Engineer: The target is a winged helix-turn-helix domain-containing protein from Coriobacteriales.

Target sequence: MNGRPVELARKDFDIVALLAKRPGQVFDRAMVHDLAWDEPGDPSVVTEHIRRIRRAFAQAGCETDPIATQWGVGYSWRA

Starting nanobody, numbered sequentially along the chain: DVQLVESGGGLVQPGGSLRLSCAASESIFSGNNMAWYRQGPGEQRELVAVIPTGGFSVYADSVKGRFTISRDNAKNMVYLLMSNLRPEDTAVYYCNRLDEEPWGQGTQVTVSS

Structure prediction before any mutation:
């Protein structure tokens, strides 16, 4: 699996980098938006970005989704 | 006492290839997701590729299909194989554990005809 490419648009890539920096830390949608975007906006867009990221990992053959949804709270990178 | 040393940069013509290396201390490398960044003239440092400890490599769209990140956990090394280089890839390249101190001095890559 090492070196298998997952190619992401810039914003999706920025979100991956944010989550992967602190494995296990839960980021709610507002935190993801605040940290990955340079200006205020609607945090609800984060859900679509997470879906696209997950699709990209699945297409690359990732058996385990590296992003966990913490019900009612947010998202984390699996530790 | 914690160090990152990037190497392998140089002057290359468009379409050329380079392989960058990063030697990291165990405290920086072990157990951490690693990444390559680059900083072009007058630009902010941008993330180029990420290699998680046990996961897939992840790339910025701008380098899609041209760059390959890899790691050697036994040697605490991270690599970036760059192919089909373009003038816009000209930058100082840094490896890091995802935007945390310390940073190395970087290695200059210049793509010019």
């Amino acid at each position: 699996m090492n070196g298998r490419p997952v190619e992401l648009a810039r914003k999706d890539f920025d979100i991956v980098a944010l989550l992967a920096k602190r494995p296990g830390q839960v980021f709610d949608r507002a935190m993801v938006h605040d940290l990955a975007w340079d200006e205020p906006g609607d945090p609800s867009v984060v859900t679509e970005h997470i879906r696209r990221i997950r699709r990209a990992f699945a297409q690359a053959g990732c058996e385990t989704d590296p992003i966990a949804t913490q019900w009612g709270v947010g998202y984390s990178w699996r530790a | 006492d914690v160090q990152l040393v990037e190497s392998g940069g140089g002057l290359v013509q468009p379409g050329g290839s380079l392989r960058l290396s990063c030697a990291a201390s165990e405290s920086i490398f072990s157990g951490n997701n690693m990444a390559w960044y680059r900083q072009g003239p007058g630009e902010q440092r941008e993330l180029v590729a990420v290699i998680p400890t046990g996961g897939f490599s992840v790339y910025a769209d701008s380098v899609k299909g041209r760059f390959t990140i890899s790691r050697d956990n036994a040697k605490n090394m991270v690599y970036l194989l760059m192919s089909n280089l373009r003038p816009e890839d000209t930058a100082v390249y840094y490896c890091n554990r995802l935007d945390e101190e310390p940073w190395g001095q970087g290695t200059q890559v210049t793509v010019s005809s």

Analyst: Every structure and every effect on binding here is a computational prediction, not a measurement.

Engineer: Does pairing p.Phe56Trp in the binder's CDR2 with p.Asp99Asn in CDR3 strengthen binding?

Analyst: No, predicted binding gets weaker. One mutation enlarges an aromatic ring and the other removes a charge, but neither design docks reliably, so contacts can't explain the drop. The starting design remains the template.

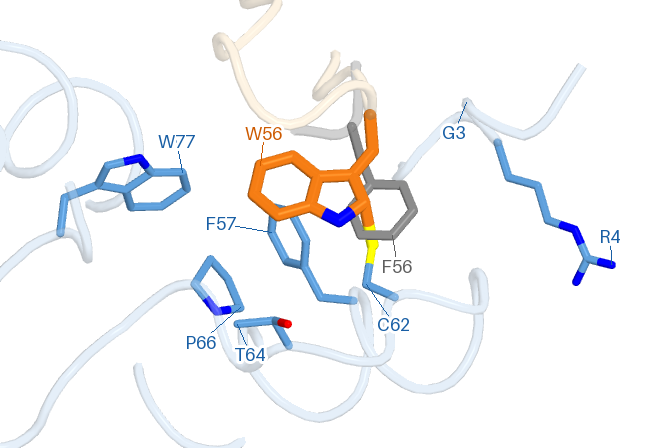
Binder p.Phe56Trp near target Arg4, Phe57 and Cys62, with the old side chain gray, the new one orange and target residues blue. Only one of the repeated predictions is pictured each time, with dashes for its possible hydrogen bonds; the text goes by what most predictions agree on, which may be fewer bonds.

Engineer: What would you expect from p.Val58Leu in CDR2?

Analyst: Weaker binding, likely. The side chain grows but stays hydrophobic, and the binder's placement is still too uncertain to suggest a cause.

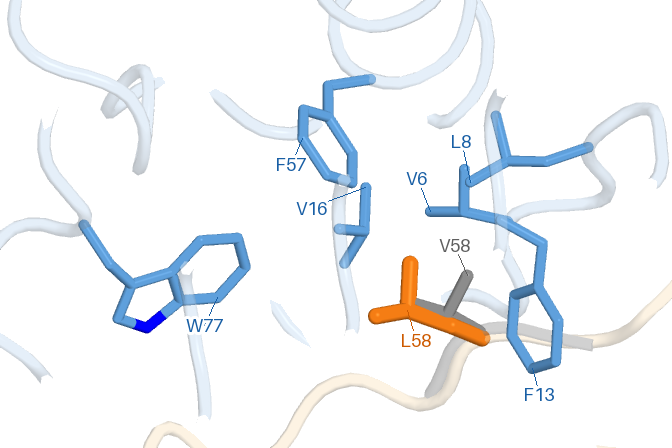
Binder p.Val58Leu near target Val6, Leu8 and Phe13.

Engineer: How would you describe the impact of p.Phe56Arg?

Analyst: Negative, by the prediction. A flexible, positive side chain replaces the ring, again without a dependable binding mode to interpret.

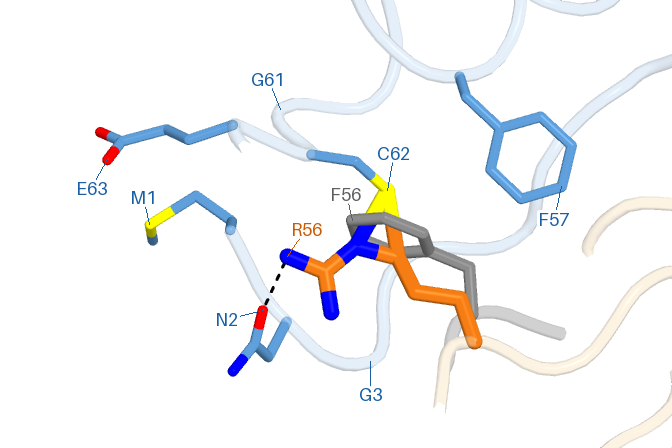
Binder p.Phe56Arg near target Gly3, Phe57 and Gly61.

Engineer: Is the p.Ser57Tyr mutant, also in CDR2, a stronger binder?

Analyst: No, it's predicted to be weaker. Tyrosine adds considerable bulk, but with the docking unresolved, I can't point to a clash.

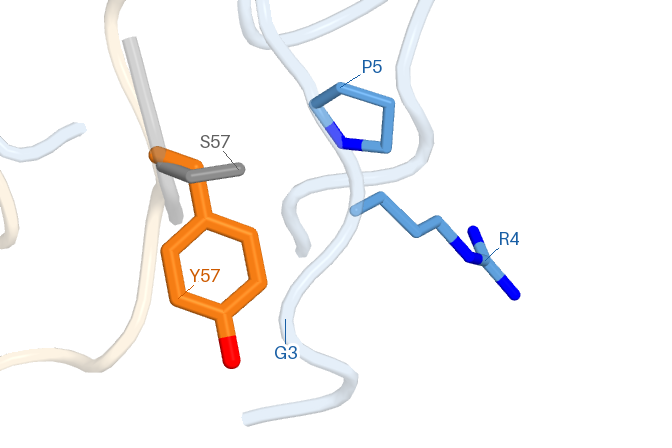
Binder p.Ser57Tyr near target Gly3, Arg4 and Pro5.

Engineer: After p.Pro52Phe in CDR2, does binding go down?

Analyst: No, predicted binding goes up sharply. The proline design has no settled placement, whereas Phe52 rests against target Val16 and Phe57, both in helices, and Trp77, in a strand. A large nonpolar ring suits that hydrophobic patch and probably anchors the binder. This mutant becomes the template.

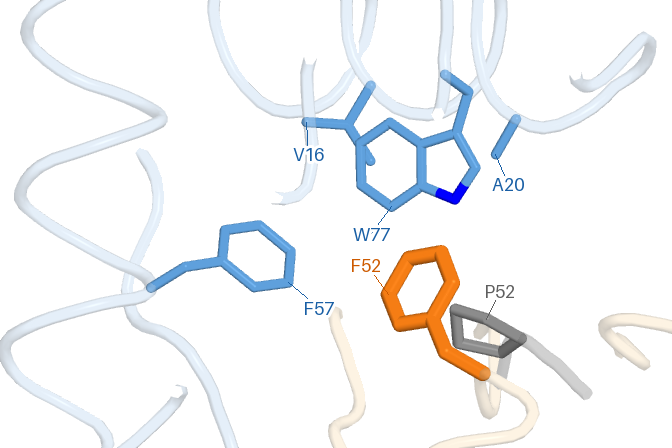
Binder p.Pro52Phe with target Val16, Ala20, Phe57 and Trp77.

Engineer: Does p.Ser57Lys strengthen binding?

Analyst: No, modelled binding gets much weaker. Binder Ser57 pairs backbone to backbone with target Arg4 and Val6; lysine keeps only the Val6 link. The binder shifts, gaining hydrophobic contacts through its Val50 and Val58, but its Phe52 leaves target Val16 and Phe57, and its Gly55 loses a backbone hydrogen bond to target Gly3. The long side chain may not fit beside this loop.

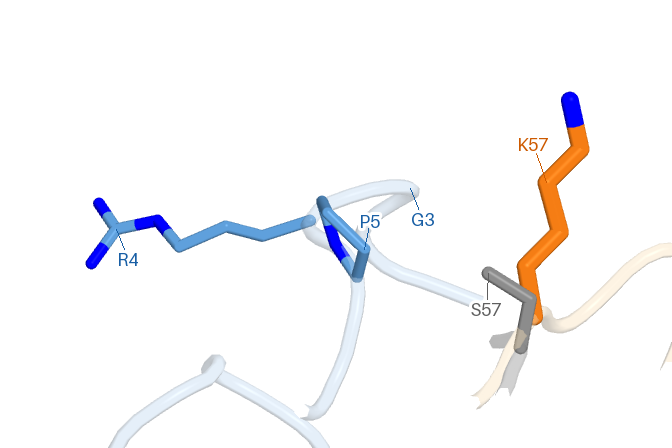
Binder p.Ser57Lys with target Gly3, Arg4 and Pro5.

Engineer: What would you expect from p.Phe56Glu?

Analyst: Roughly unchanged binding. Binder Phe56 lies against target Arg4, Val6, Ala60, Gly61 and Cys62. Glutamate gives up Ala60 and Gly61 but reaches target Phe57 and forms a salt bridge with Arg4, which also gains a hydrogen bond from the binder's Gly54 backbone. Those gains may offset the lost ring. The template stays.

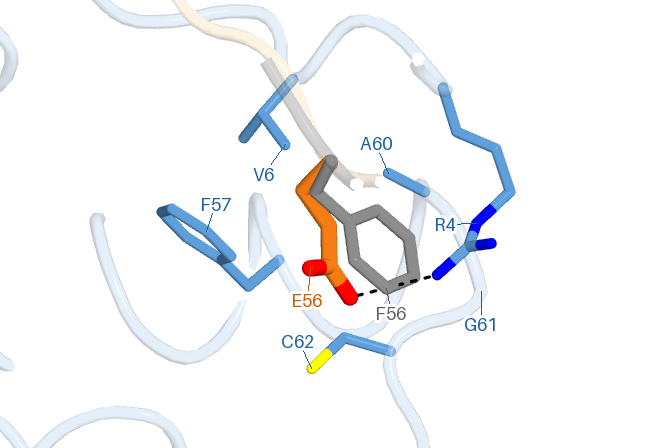
Binder p.Phe56Glu with target Arg4, Val6, Phe57 and Cys62.

Engineer: How would you describe the impact of p.Phe56Pro with p.Ser57Asn?

Analyst: Negative, most likely. Pro56 touches target Val6, Phe57 and Cys62 but drops Arg4, Ala60 and Gly61, while Asn57 loses the backbone pairing with Arg4. The binder shifts, pulling its Phe52 off target Val16 and Phe57, and a new salt bridge from binder Glu46 to target Arg10 apparently can't compensate. Neither mutation can be blamed separately.

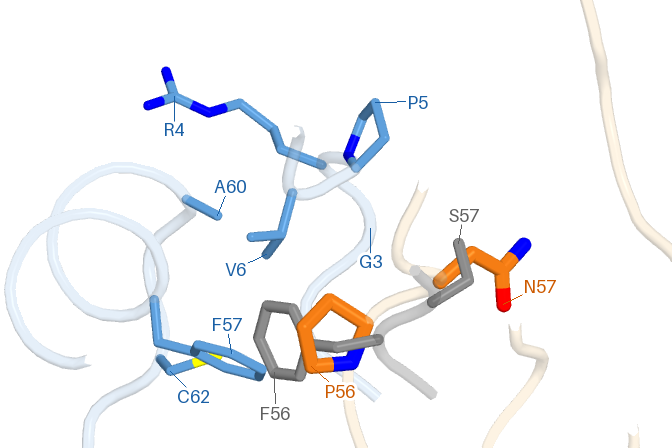
Binder p.Phe56Pro and p.Ser57Asn with target Arg4, Val6, Phe57 and Cys62.

Engineer: Is the p.Phe56Ile mutant a stronger binder?

Analyst: No, it's predicted to be far weaker. Isoleucine meets target Val6, Phe57 and Cys62, but loses Arg4, Ala60 and Gly61 with no salt bridge in exchange. Hydrophobicity alone seems insufficient, though the contacts don't fully explain so large a drop.

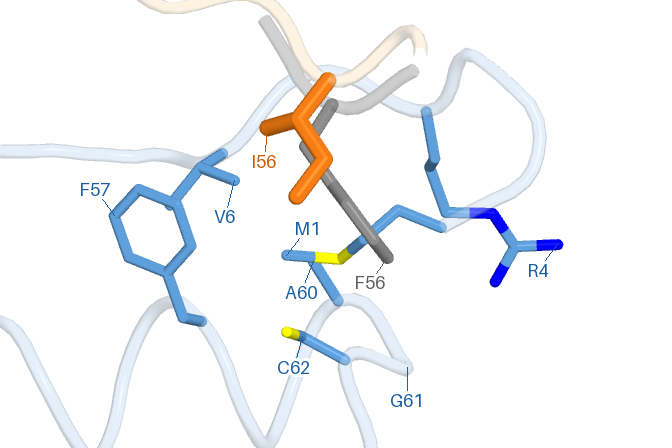
Binder p.Phe56Ile with target Arg4, Val6, Ala60 and Gly61.

Engineer: After p.Gly54Asn in CDR2, does binding go down?

Analyst: No, it goes up in the prediction. Glycine has no persistent contact, and asparagine only grazes target Met1 and Cys62. However, binder Phe56 now reaches Met1, and binder Ser57 nestles against target Gly3 and hydrogen-bonds to its backbone. The benefit may be indirect, through a better-seated loop. This is the new template.

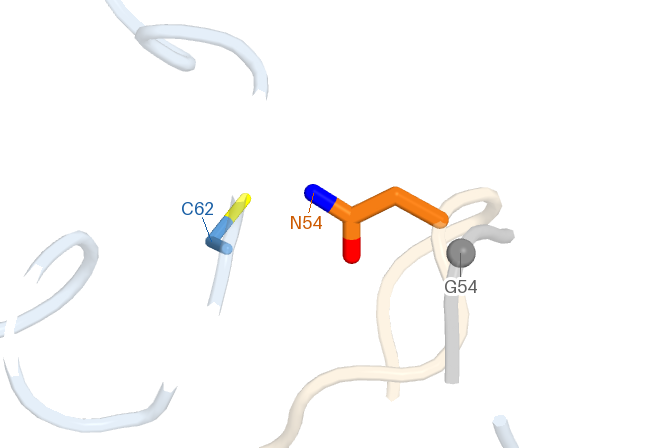
Binder p.Gly54Asn near target Cys62.

Engineer: Does combining p.Phe52Ile and p.Ser57Asn strengthen binding?

Analyst: No, computed binding gets weaker. In this template Phe52 covers target Val16, Ala20, Phe57 and Trp77; isoleucine retains only the aromatic partners. Asn57 preserves the backbone pairing but loses serine's additional hydrogen bond to target Arg4, and contacts along the target's N-terminus rearrange. Either mutation could be responsible.

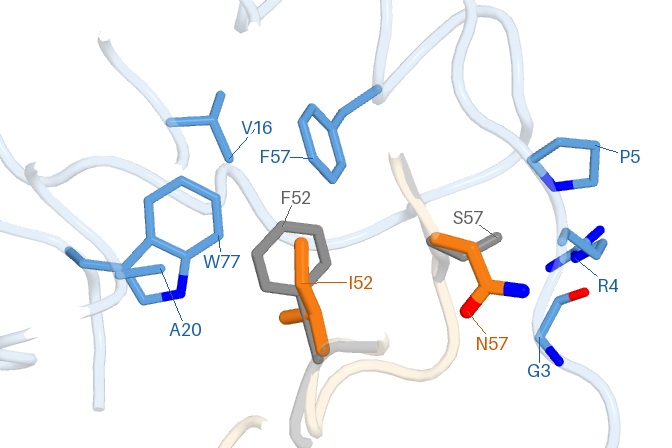
Binder p.Phe52Ile and p.Ser57Asn with target Arg4, Val16, Ala20, Phe57 and Trp77.

Engineer: What would you expect from p.Phe56Tyr?

Analyst: Expect about the same binding. Tyrosine preserves all of phenylalanine's contacts and adds hydrogen bonds to the backbone of target Gly61 and Cys62. These may only repay the cost of taking the hydroxyl out of water. The template keeps Phe56.

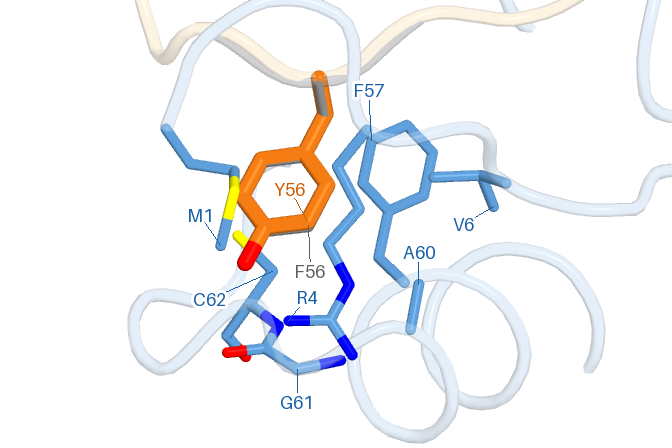
Binder p.Phe56Tyr with target Arg4, Val6, Gly61 and Cys62.

Engineer: How would you describe the impact of p.Gly55Tyr in CDR2?

Analyst: Negative, in the model. Binder Gly55 makes backbone hydrogen bonds with target Gly3 and Arg4. Tyrosine loses the Gly3 link and leans on target Met1, which binder Phe56 no longer touches. Binder Ser57 also loses its hydrogen bond to Gly3. Despite new framework contacts, this turn seems to prefer glycine's small size and flexibility.

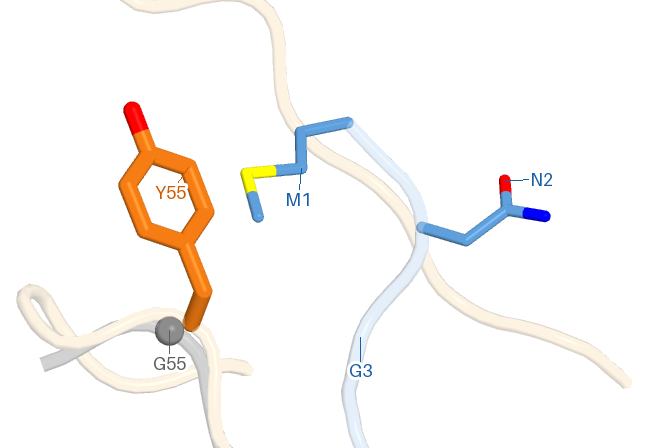
Binder p.Gly55Tyr with target Met1, Asn2 and Gly3.

Engineer: Is the p.Ser57Thr mutant a stronger binder?

Analyst: No, it's predicted to be weaker. Threonine maintains the backbone pairing but loses serine's additional hydrogen bonds to target Gly3 and Arg4. Binder Tyr59 also leaves target Pro5, although binder Asp99 gains contact with target Lys21. Even an added methyl may disturb the local fit.

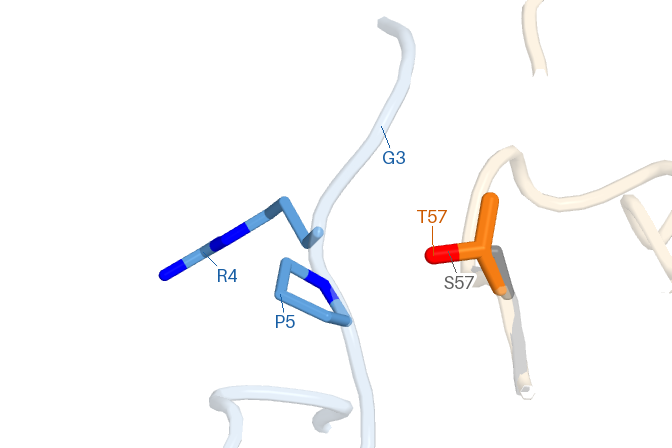
Binder p.Ser57Thr with target Gly3, Arg4 and Pro5.

Engineer: After p.Tyr59Thr in CDR2, does binding go down?

Analyst: No, predicted binding stays level. Tyrosine lies against target Pro5, whereas threonine just brushes target Phe13. A new salt bridge between binder framework Lys64 and target Glu7 may balance the loss. The template is unchanged.

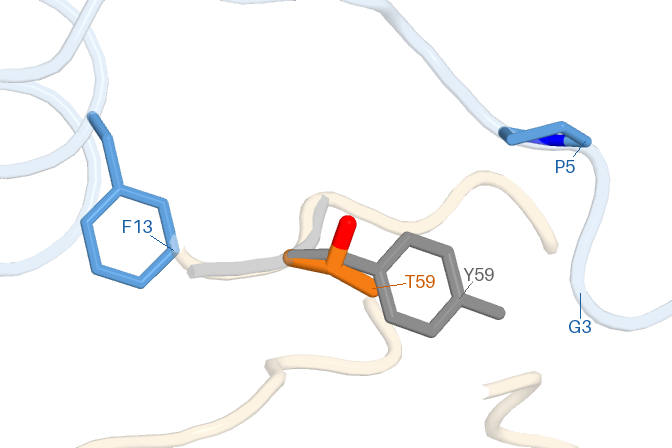
Binder p.Tyr59Thr with target Gly3, Pro5 and Phe13.

Engineer: Does p.Phe52Arg strengthen binding?

Analyst: No, predicted binding gets far weaker. The ring's hold on target Val16, Ala20, Phe57 and Trp77 is gone, and the binder no longer docks reliably. A charged group is probably a poor match for that nonpolar patch.

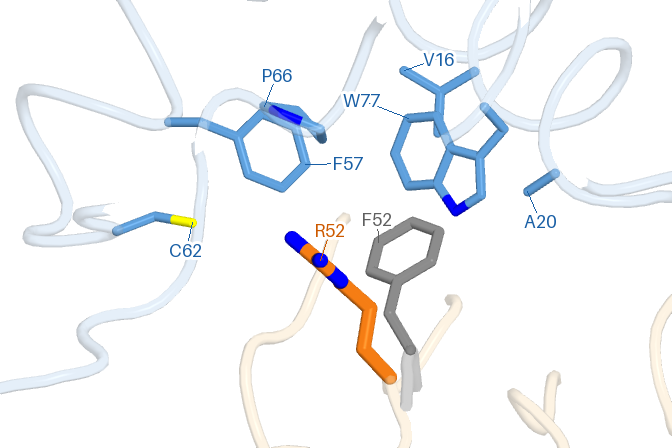
Binder p.Phe52Arg near target Val16, Ala20, Phe57 and Trp77.

Engineer: What would you expect from p.Tyr59Phe together with p.Leu98Met in CDR3?

Analyst: Stronger binding, probably. Phe59 still sits against target Pro5, and Met98 touches target Ala20 and Lys21 just as leucine does. Flexible methionine might fit that helix better, or shedding the hydroxyl might help, but the unchanged contacts neither explain the gain nor apportion it. Both mutations enter the template.

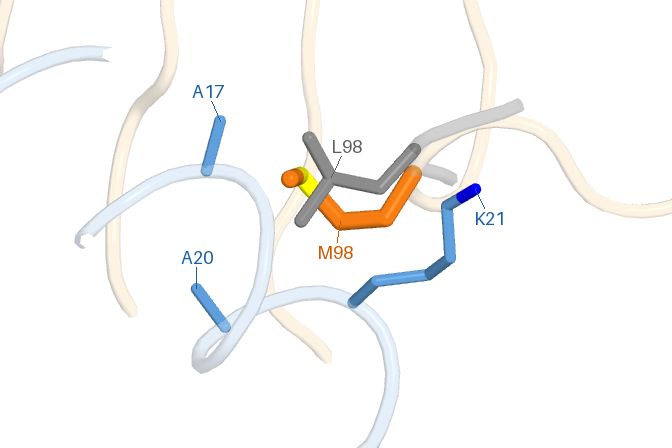
Binder p.Leu98Met with target Ala17, Ala20 and Lys21.

Engineer: How would you describe the impact of p.Ser57Asp?

Analyst: Negative, most likely. Aspartate keeps serine's contacts with target Gly3, Arg4 and Val6, so the cause isn't evident there. Nearby, binder Gly55 loses its bond to Gly3 and binder Phe59 leaves target Pro5, while framework contacts with the target's N-terminus reshuffle. The larger side chain may nudge that segment out of place.

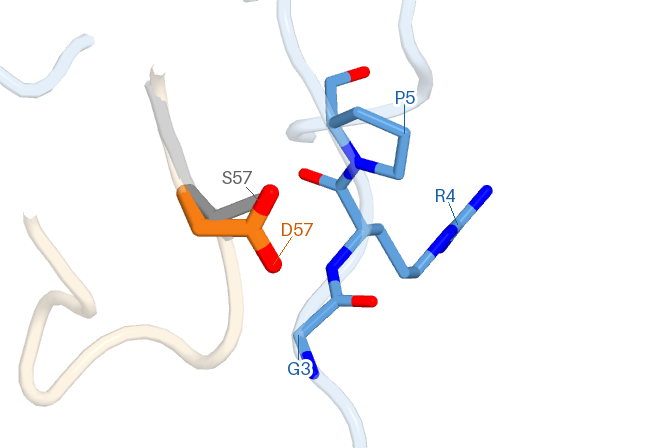
Binder p.Ser57Asp with target Gly3, Arg4 and Pro5.

Engineer: Is p.Phe56Arg on the current template a stronger binder?

Analyst: No, it's predicted to be much weaker. Arginine touches target Gly3 and Gly61 and hydrogen-bonds to the Gly61 backbone, but abandons target Arg4, Val6, Phe57, Ala60 and Cys62. Lost packing and repulsion from Arg4 are plausible causes, consistent with glutamate being tolerated.

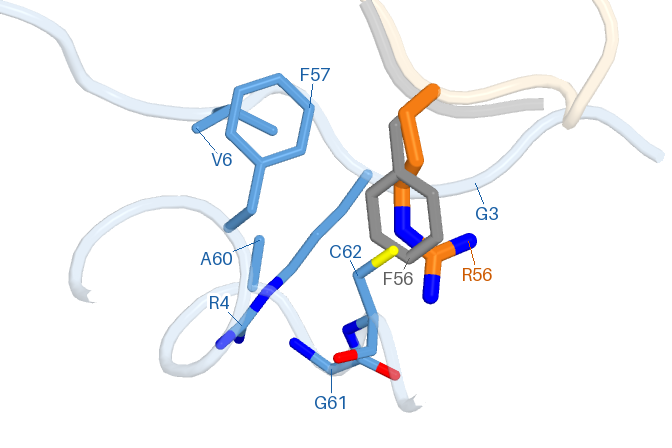
Binder p.Phe56Arg with target Gly3, Arg4, Val6 and Gly61.

Engineer: Which design is best overall?

Analyst: The template carrying p.Pro52Phe, p.Gly54Asn, p.Tyr59Phe and p.Leu98Met. It is predicted to bind far better than the starting design, with a confidently modelled interface.

Final sequence: DVQLVESGGGLVQPGGSLRLSCAASESIFSGNNMAWYRQGPGEQRELVAVIFTNGFSVFADSVKGRFTISRDNAKNMVYLLMSNLRPEDTAVYYCNRMDEEPWGQGTQVTVSS

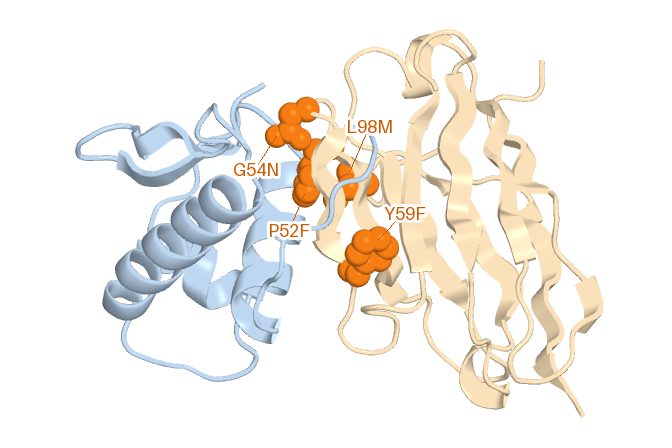
The final complex, with the target pale blue, the binder pale orange and side chains that differ from the start as orange spheres.

Engineer: What does this target want from a binder?

Analyst: The predictions favor an interface led by CDR2. Binder Phe52 supplies a large nonpolar ring for target Val16, Ala20, Phe57 and Trp77. Binder position 56 suits phenylalanine or tyrosine, spanning target Arg4, Val6, Phe57 and Ala60 to Cys62, though glutamate paired with Arg4 is tolerated. Binder Gly55 and Ser57 are best kept small for hydrogen bonding along the target's N-terminal backbone, with asparagine preferred over glycine at 54.

Around that core, binder Leu47, Val58 and Ala60 cover target Phe13. Binder Phe59 and Met98, favored as a pair, add nonpolar contact with target Pro5 and with Ala20 and Lys21, respectively. Binder Asp99 and Glu100 form salt bridges with target Lys21 and Arg22, though their contribution isn't isolated.

The predictions disfavor arginine at binder position 52, arginine or isoleucine at 56, bulk at 55, and every replacement tried for Ser57.